# Tuning a minibinder against a flavoprotein domain

The surface this binder covers is a patch of short helices and neighboring loops on its target, a flavoprotein domain-containing protein. The 68-residue binder meets it with two helices and the loop that joins them. All structures and binding outcomes here come from computation, and none has been measured.

Target sequence: MTEPTAPDKKPFLYVVVCAAGVARDVGKLITAAQEANWDVGVIATPQGLGFIDATAIEAQTGYPIRSAWRSPGDPRPLPPADAIAVAPATFNTINKWAAGISDTLALGILCEAYGMGIPTVALPYLNSAQAAHPAYHQSLDRLRGMGVRFGSCEPHRPRAGGAAERFRWEEALDLLEPLVSTAR

Starting binder: SAEARARLRDLIRRLQETIARFRELLRRYRAGEPGEAPPDEQLGAIRFQLELIAKGYEALVEAVRRAQ

Modelled complex:
Amino acid sequence: MTEPTAPDKKPFLYVVVCAAGVARDVGKLITAAQEANWDVGVIATPQGLGFIDATAIEAQTGYPIRSAWRSPGDPRPLPPADAIAVAPATFNTINKWAAGISDTLALGILCEAYGMGIPTVALPYLNSAQAAHPAYHQSLDRLRGMGVRFGSCEPHRPRAGGAAERFRWEEALDLLEPLVSTAR
Amino acid sequence: SAEARARLRDLIRRLQETIARFRELLRRYRAGEPGEAPPDEQLGAIRFQLELIAKGYEALVEAVRRAQ
Repeated sequence: MTEPTAPDKKPFLYVVVCAAGVARDVGKLITAAQEANWDVGVIATPQGLGFIDATAIEAQTGYPIRSAWRSPGDPRPLPPADAIAVAPATFNTINKWAAGISDTLALGILCEAYGMGIPTVALPYLNSAQAAHPAYHQSLDRLRGMGVRFGSCEPHRPRAGGAAERFRWEEALDLLEPLVSTAR
Repeated sequence: SAEARARLRDLIRRLQETIARFRELLRRYRAGEPGEAPPDEQLGAIRFQLELIAKGYEALVEAVRRAQ
């Protein structure tokens, strides 16, 4: 099956937002991606929707945020993804994704992305107590074996708060660049 | 005006959604069920949404005052 390719159209980036406090600043990644000539659509996990300024994000991207299979009120689906950035990627999402659980729109998109060959990166954001669980590192290894690249933000201390300052939104684009350049 | 009523209705809807998220957080906490995020981050998200609603309300009140 051949997918239509429009060489004059901007590539489309899906930003998958999970439920973490840094998610309120996802506009920084959206801005950086738009400056790098990406169109951007945001997909939020069900609980991630409550962590963002949905009105401001929709105004910034020009697309409705998707968080369920039946997105409210939008007559137009998002364009197909040319790449995916999961930012922030939580402990919950990473483990479910690695296990092949696809019971939300976000997880369904992530699980299908492997079989569709869509370049995917993730910026982990989780506390050190979560990161100590052995399932987490097994999940990272599995997703890396699937071609997913991960950001460098180290786990933060539980309830400490400081990690938001070390979270580098633009790292998602740095991680994607070699993946999308090779695919071209 | 019709526009002001629509904006107020939207603020009320967003408040109701935030309250529903808070009630779900409490239900999970009492049931011992974990959520996607630690409880402190979930509370922070609720606070964030309330701040956005408050800003929208203040902007609406100012807009109505200027129209008078």

Each trial makes one or more swaps in the running best, initially the starting binder, and is compared with it.

## Trial 1: P38->E

There is reason to expect that P38->E strengthens binding. The loop proline only grazes target N127 and Q130. Glutamate hydrogen-bonds to N127 and the backbone of target R159, and rests against P158. Its carboxylate can accept hydrogen bonds that a proline ring cannot, which plausibly explains the gain, although nearby contacts also rearrange. E38 is carried forward.

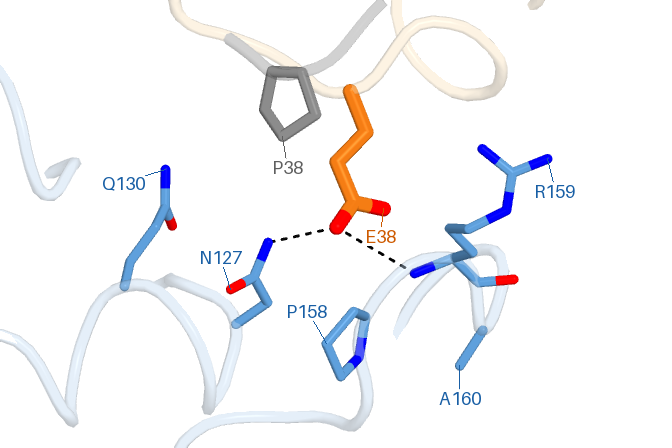
P38->E near target N127, P158 and R159, with the old side chain gray, the new one orange and target residues blue. The close-ups each come from a single predicted structure, whose polar contacts are dashed; some don't hold up in repeat predictions, and the text doesn't count them.

## Trial 2: A37->M/Q42->S/A45->Y

A37->M/Q42->S/A45->Y probably binds far more loosely than the running best. All three original residues, one in the loop and two in helix 2, lie against target F51. M37 and Y45 still do, and Y45 hydrogen-bonds to the target's G50 backbone, but S42 loses touch. The pose shifts, and binder E36 leaves target A19 and T90. Crowding around F51 is a possible cause, though no swap is isolated. The set is dropped.

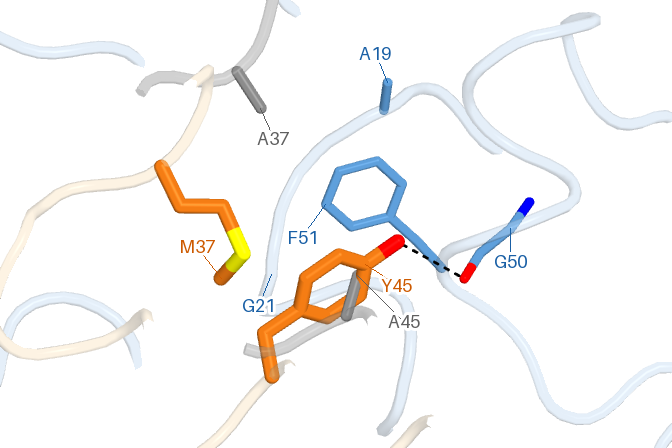
A45->Y and A37->M beside target A19, G21, G50 and F51.

## Trial 3: E36->V/L52->V

Computationally, the binder carrying E36->V/L52->V compares very unfavorably with the running best. In helix 2, V52 touches target D53 just as leucine does. In the loop, E36 lies against target A19, T90 and N92 and hydrogen-bonds to T90, whereas valine makes no lasting contact. That makes position 36 the likelier culprit. Neither swap is kept.

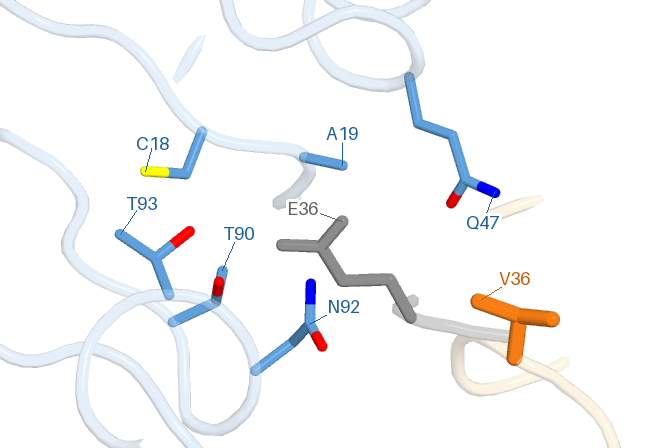
E36->V with target A19, Q47, T90, N92 and T93.

## Trial 4: R14->Q/G56->L

R14->Q/G56->L is likely beneficial for binding. In helix 1, arginine only brushes target T55, while glutamine settles against it and forms a hydrogen bond, a natural pairing of amide and hydroxyl. Position 56 has no steady target contact before or after, though leucine generally favors a helix more than glycine does. The credit cannot be divided, and both swaps join the running best.

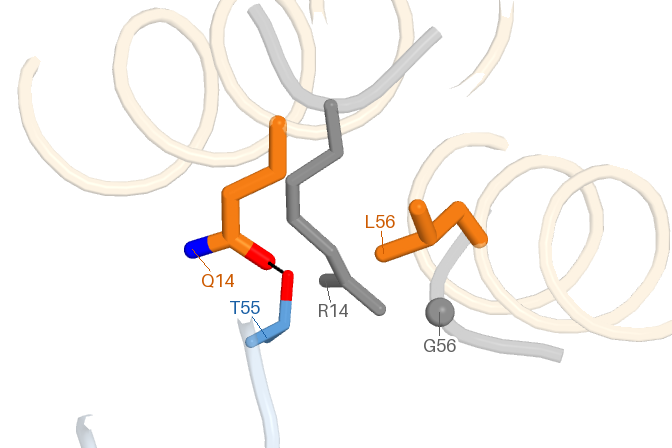
R14->Q/G56->L near target T55, with the old binder laid onto the new pose.

## Trial 5: E36->K/E41->Y/F48->V

For E36->K/E41->Y/F48->V, the predicted verdict is a severely impaired binder. It has no reliable placement on the target, so only the old contacts can be read. Binder E36 hydrogen-bonds to target T45, T90, N92 and T93 and to the A19 backbone. In helix 2, E41 bonds to target Y125 and the G21 backbone, and F48 spreads over R24, F51, I52 and D53. Any of these losses could matter, and the variant is discarded.

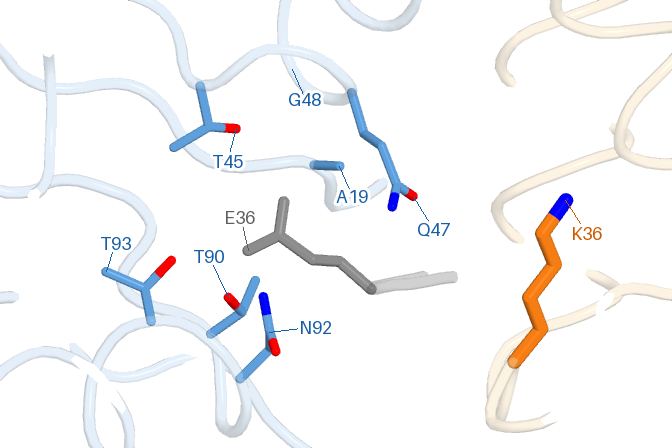
E36->K, laid onto the earlier design's pose, among target A19, T45, T90, N92 and T93.

## Trial 6: P39->W

P39->W can be expected to weaken binding greatly. P39, at the start of helix 2, has no steady target contact, yet the tryptophan variant finds no dependable pose. The contacts do not explain this. Proline often suits the first turn of a helix, so it may help position the adjoining loop. P39 stays.

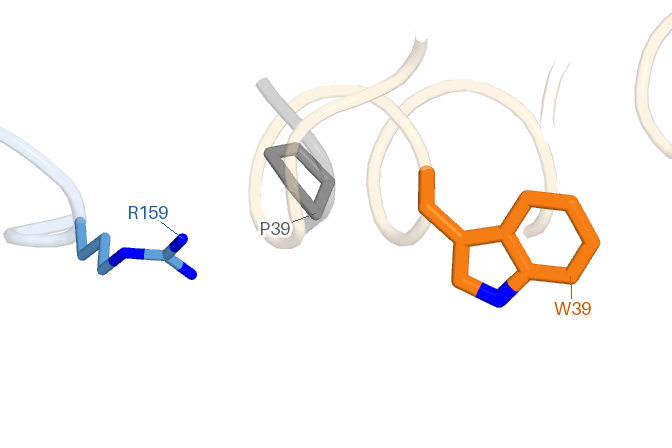
P39->W, laid onto the earlier design's pose, near target R159.

## Trial 7: Q42->E

Q42->E is probably indistinguishable from the running best. Both side chains merely skim target F51 from helix 2. They are nearly the same shape, and the new charge finds no target partner, which fits the lack of change. Q42 is retained.

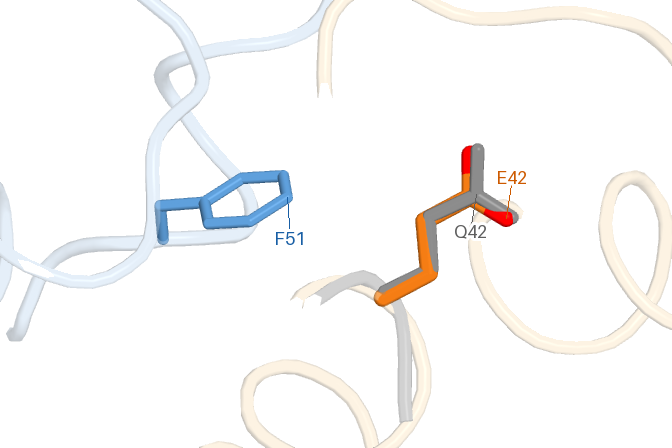
Q42->E beside target F51.

## Trial 8: E36->A

In the model, the binder carrying E36->A binds far less favorably than the running best. Alanine loses the whole network that glutamate makes with target A19, T45, Q47, T90, N92 and T93. Binder R28 gains a hydrogen bond to target Q47, apparently without compensating. Because this swap comes alone, it shows that position 36 matters in its own right, probably because a methyl group cannot satisfy so polar a site. E36 stays.

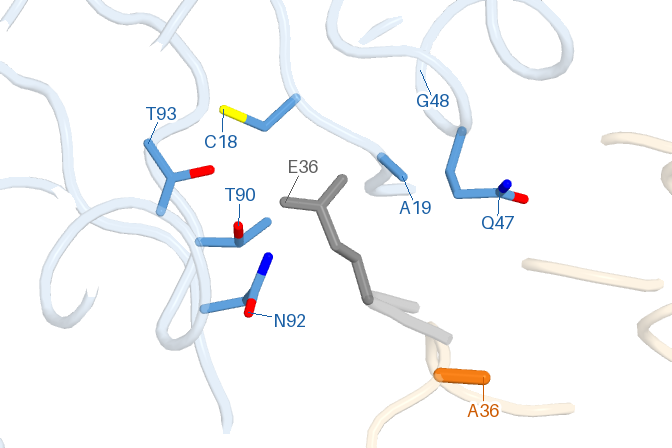
E36->A with target A19, Q47, T90, N92 and T93.

## Trial 9: E33->D/E41->D/L52->V

E33->D/E41->D/L52->V likely benefits binding. Each swap shortens a side chain. Loop position 33 remains out of contact, D41 keeps the hydrogen bond to the target's G21 backbone but gives up Y125, and V52 still touches target D53.

The new contacts appear in the binder's loop: the P34 backbone bonds to target Q47, A37 meets A19, and E38 meets H156. Better seating of the loop may explain the gain, but no single swap can claim it. All three are carried forward, and V52's presence here adds to the suspicion that V36 caused the loss in trial 3.

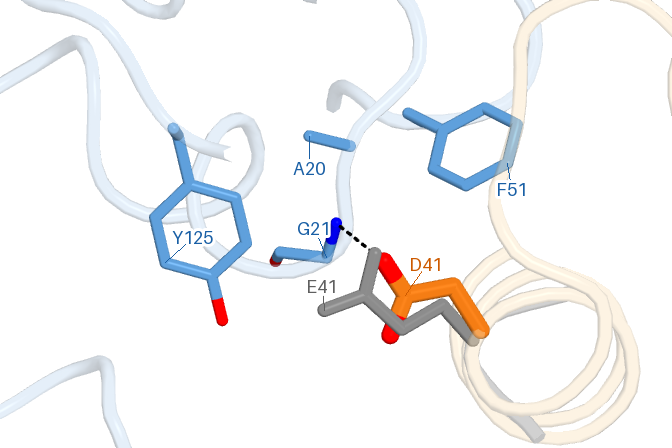
E41->D among target A20, G21, F51 and Y125.

## Trial 10: E36->S

The computed verdict on E36->S is a roughly equivalent binder. Serine gives up glutamate's hydrogen bonds to target T45, T90, T93 and the A19 backbone. It keeps the backbone bond to Q47, adds another hydrogen bond to that residue, and still touches N92. Alanine, tested in an earlier running best, holds none of these, so a small hydroxyl may be enough to secure the loop. With no gain, E36 remains.

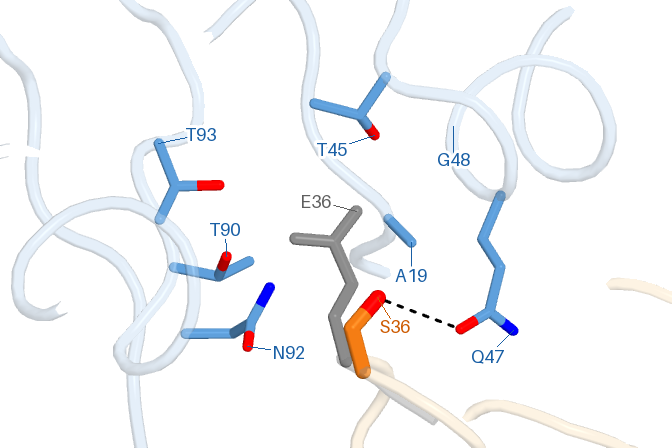
E36->S among target A19, T45, Q47, T90 and N92.

## Trial 11: D40->I

There is reason to expect much weaker binding with D40->I. Early in helix 2, aspartate lies against target R159 and hydrogen-bonds to its backbone. Isoleucine cannot make that bond with its side chain and touches target G161 instead. Binder E38 picks up the R159 backbone, but P34 and E36 lose bonds to target Q47 and A19, suggesting that D40 also steadies the loop. The swap is dropped.

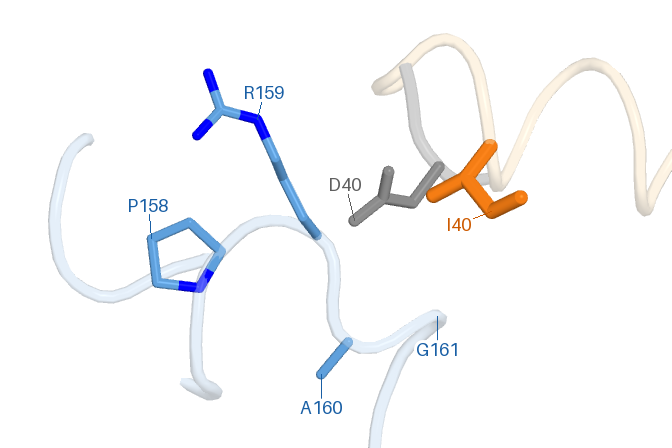
D40->I beside target P158, R159, A160 and G161.

## Trial 12: R28->Q/P34->I

R28->Q/P34->I is probably far looser than the running best. In helix 1, Q28 hydrogen-bonds to target Q47, which arginine simply leans on. In the loop, I34 loses proline's backbone bond to Q47, although binder A37 gains one. Farther along, D40 lets go of target R159. Removing a rigid proline may reshape the loop, but the two swaps cannot be separated, and neither is kept.

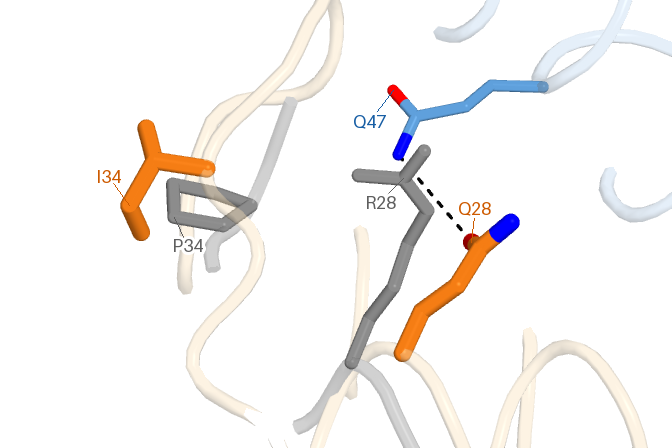
R28->Q/P34->I around target Q47.

## Trial 13: A45->W

Computationally, A45->W compares very poorly with the running best. Alanine sits against target F51 from helix 2. Tryptophan touches A20 and G21 as well, but binder A37 and D41 lose their packing on A19 and G21. The large ring seems to displace its neighbors, a reading that also fits tyrosine in trial 2. Touching more of the target need not improve the fit. A45 stays.

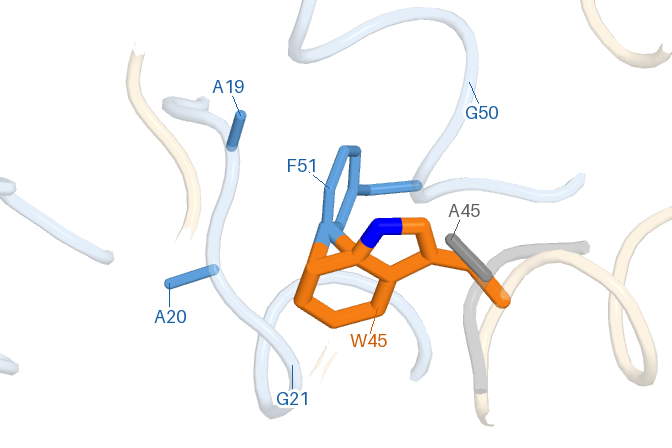
A45->W among target A19, A20, G21 and F51.

## Trial 14: R21->M/P34->T/E36->K

R21->M/P34->T/E36->K is likely very detrimental to binding. M21 in helix 1 keeps arginine's contact with target L49 and adds G50. However, T34 loses the backbone bond to target Q47, and K36 touches only N92, with none of glutamate's hydrogen bonds. Lysine is long, positive and unable to accept such bonds, so it is a plausible contributor, though it is not tested alone. The running best is unchanged.

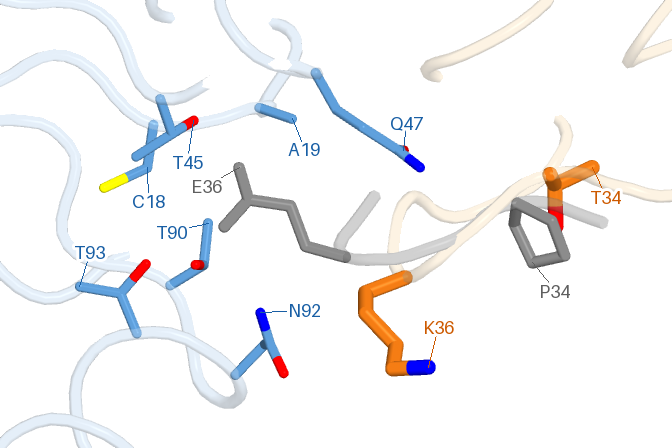
E36->K and P34->T with target A19, T45, Q47, T90 and N92.

## Trial 15: L25->R/E36->K/D41->S

The predicted verdict on L25->R/E36->K/D41->S is a badly impaired binder, for which no convincing pose emerges. In the running best, L25 in helix 1 covers target G50, D41 bonds to the G21 backbone, and E36 fills its polar site. All three swaps make the binder more positive, at an interface that includes target R24 and R159. That may contribute, but the cause is unresolved. The set is discarded.

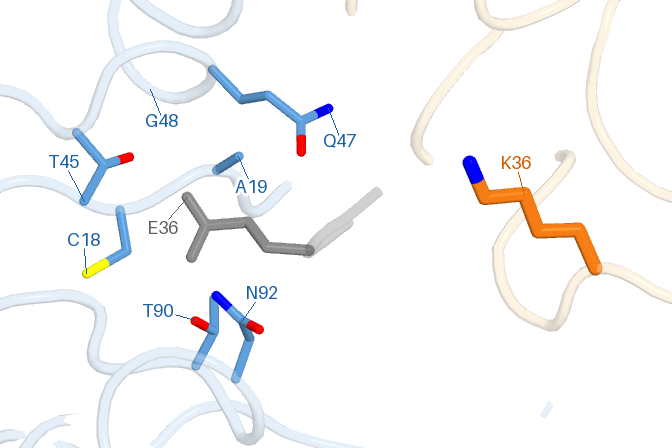
E36->K, laid onto the earlier design's pose, near target A19, T45, Q47, T90 and N92.

## Trial 16: R21->Y/E36->P/K55->R

Much weaker binding is expected from R21->Y/E36->P/K55->R. Y21 preserves the contact with target L49, and R55 in helix 2 preserves the salt bridge to target D53. P36 only rests on target Q47, with no hydrogen bonds, while binder P34, A37 and E38 also lose contacts. Proline has neither a polar side chain nor a backbone NH, making it the main suspect. None of these swaps is kept.

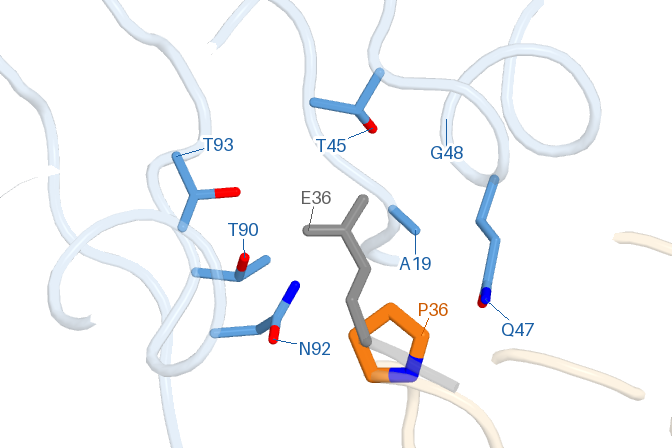
E36->P among target A19, T45, Q47, T90 and N92.

## What this target wants from a binder

The best design overall comes from trial 9 and carries R14->Q/E33->D/P38->E/E41->D/L52->V/G56->L. It has a confidently modelled interface and is predicted to bind far better than the start.

Final binder: SAEARARLRDLIRQLQETIARFRELLRRYRAGDPGEAEPDDQLGAIRFQLEVIAKLYEALVEAVRRAQ

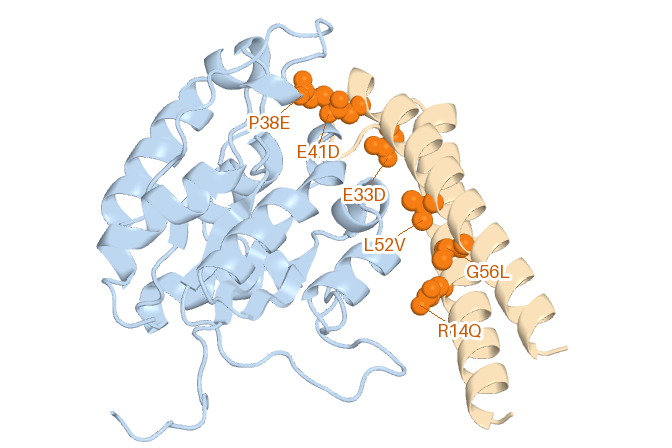
The whole final complex, with the target pale blue, the binder pale orange and side chains that differ from the start as orange spheres.

The predictions favor a polar, largely acidic stretch through the binder's loop and the start of helix 2. Position 36 needs a hydrogen-bonding partner for the site around target Q47, T90 and N92, with glutamate and serine faring about equally. E38 suits target N127 and H156, D40 suits the R159 backbone, and D41, favored as part of a group, engages the G21 backbone.

Along the helices, the favored design keeps a small A45 against target F51, an aromatic F48 across R24 and F51 to D53, and Q49 bonded to the G50 and I52 backbone. Binder E51 and K55 form salt bridges with target R24 and D53, while Q14 and L56 meet target T55. Of these, only position 45 is tested alone.

The predictions argue against bulky aromatics at binder positions 39 and 45, isoleucine at 40, and alanine at 36. Valine, lysine or proline at 36 and replacements of P34 also look risky, although that evidence comes only from combined swaps.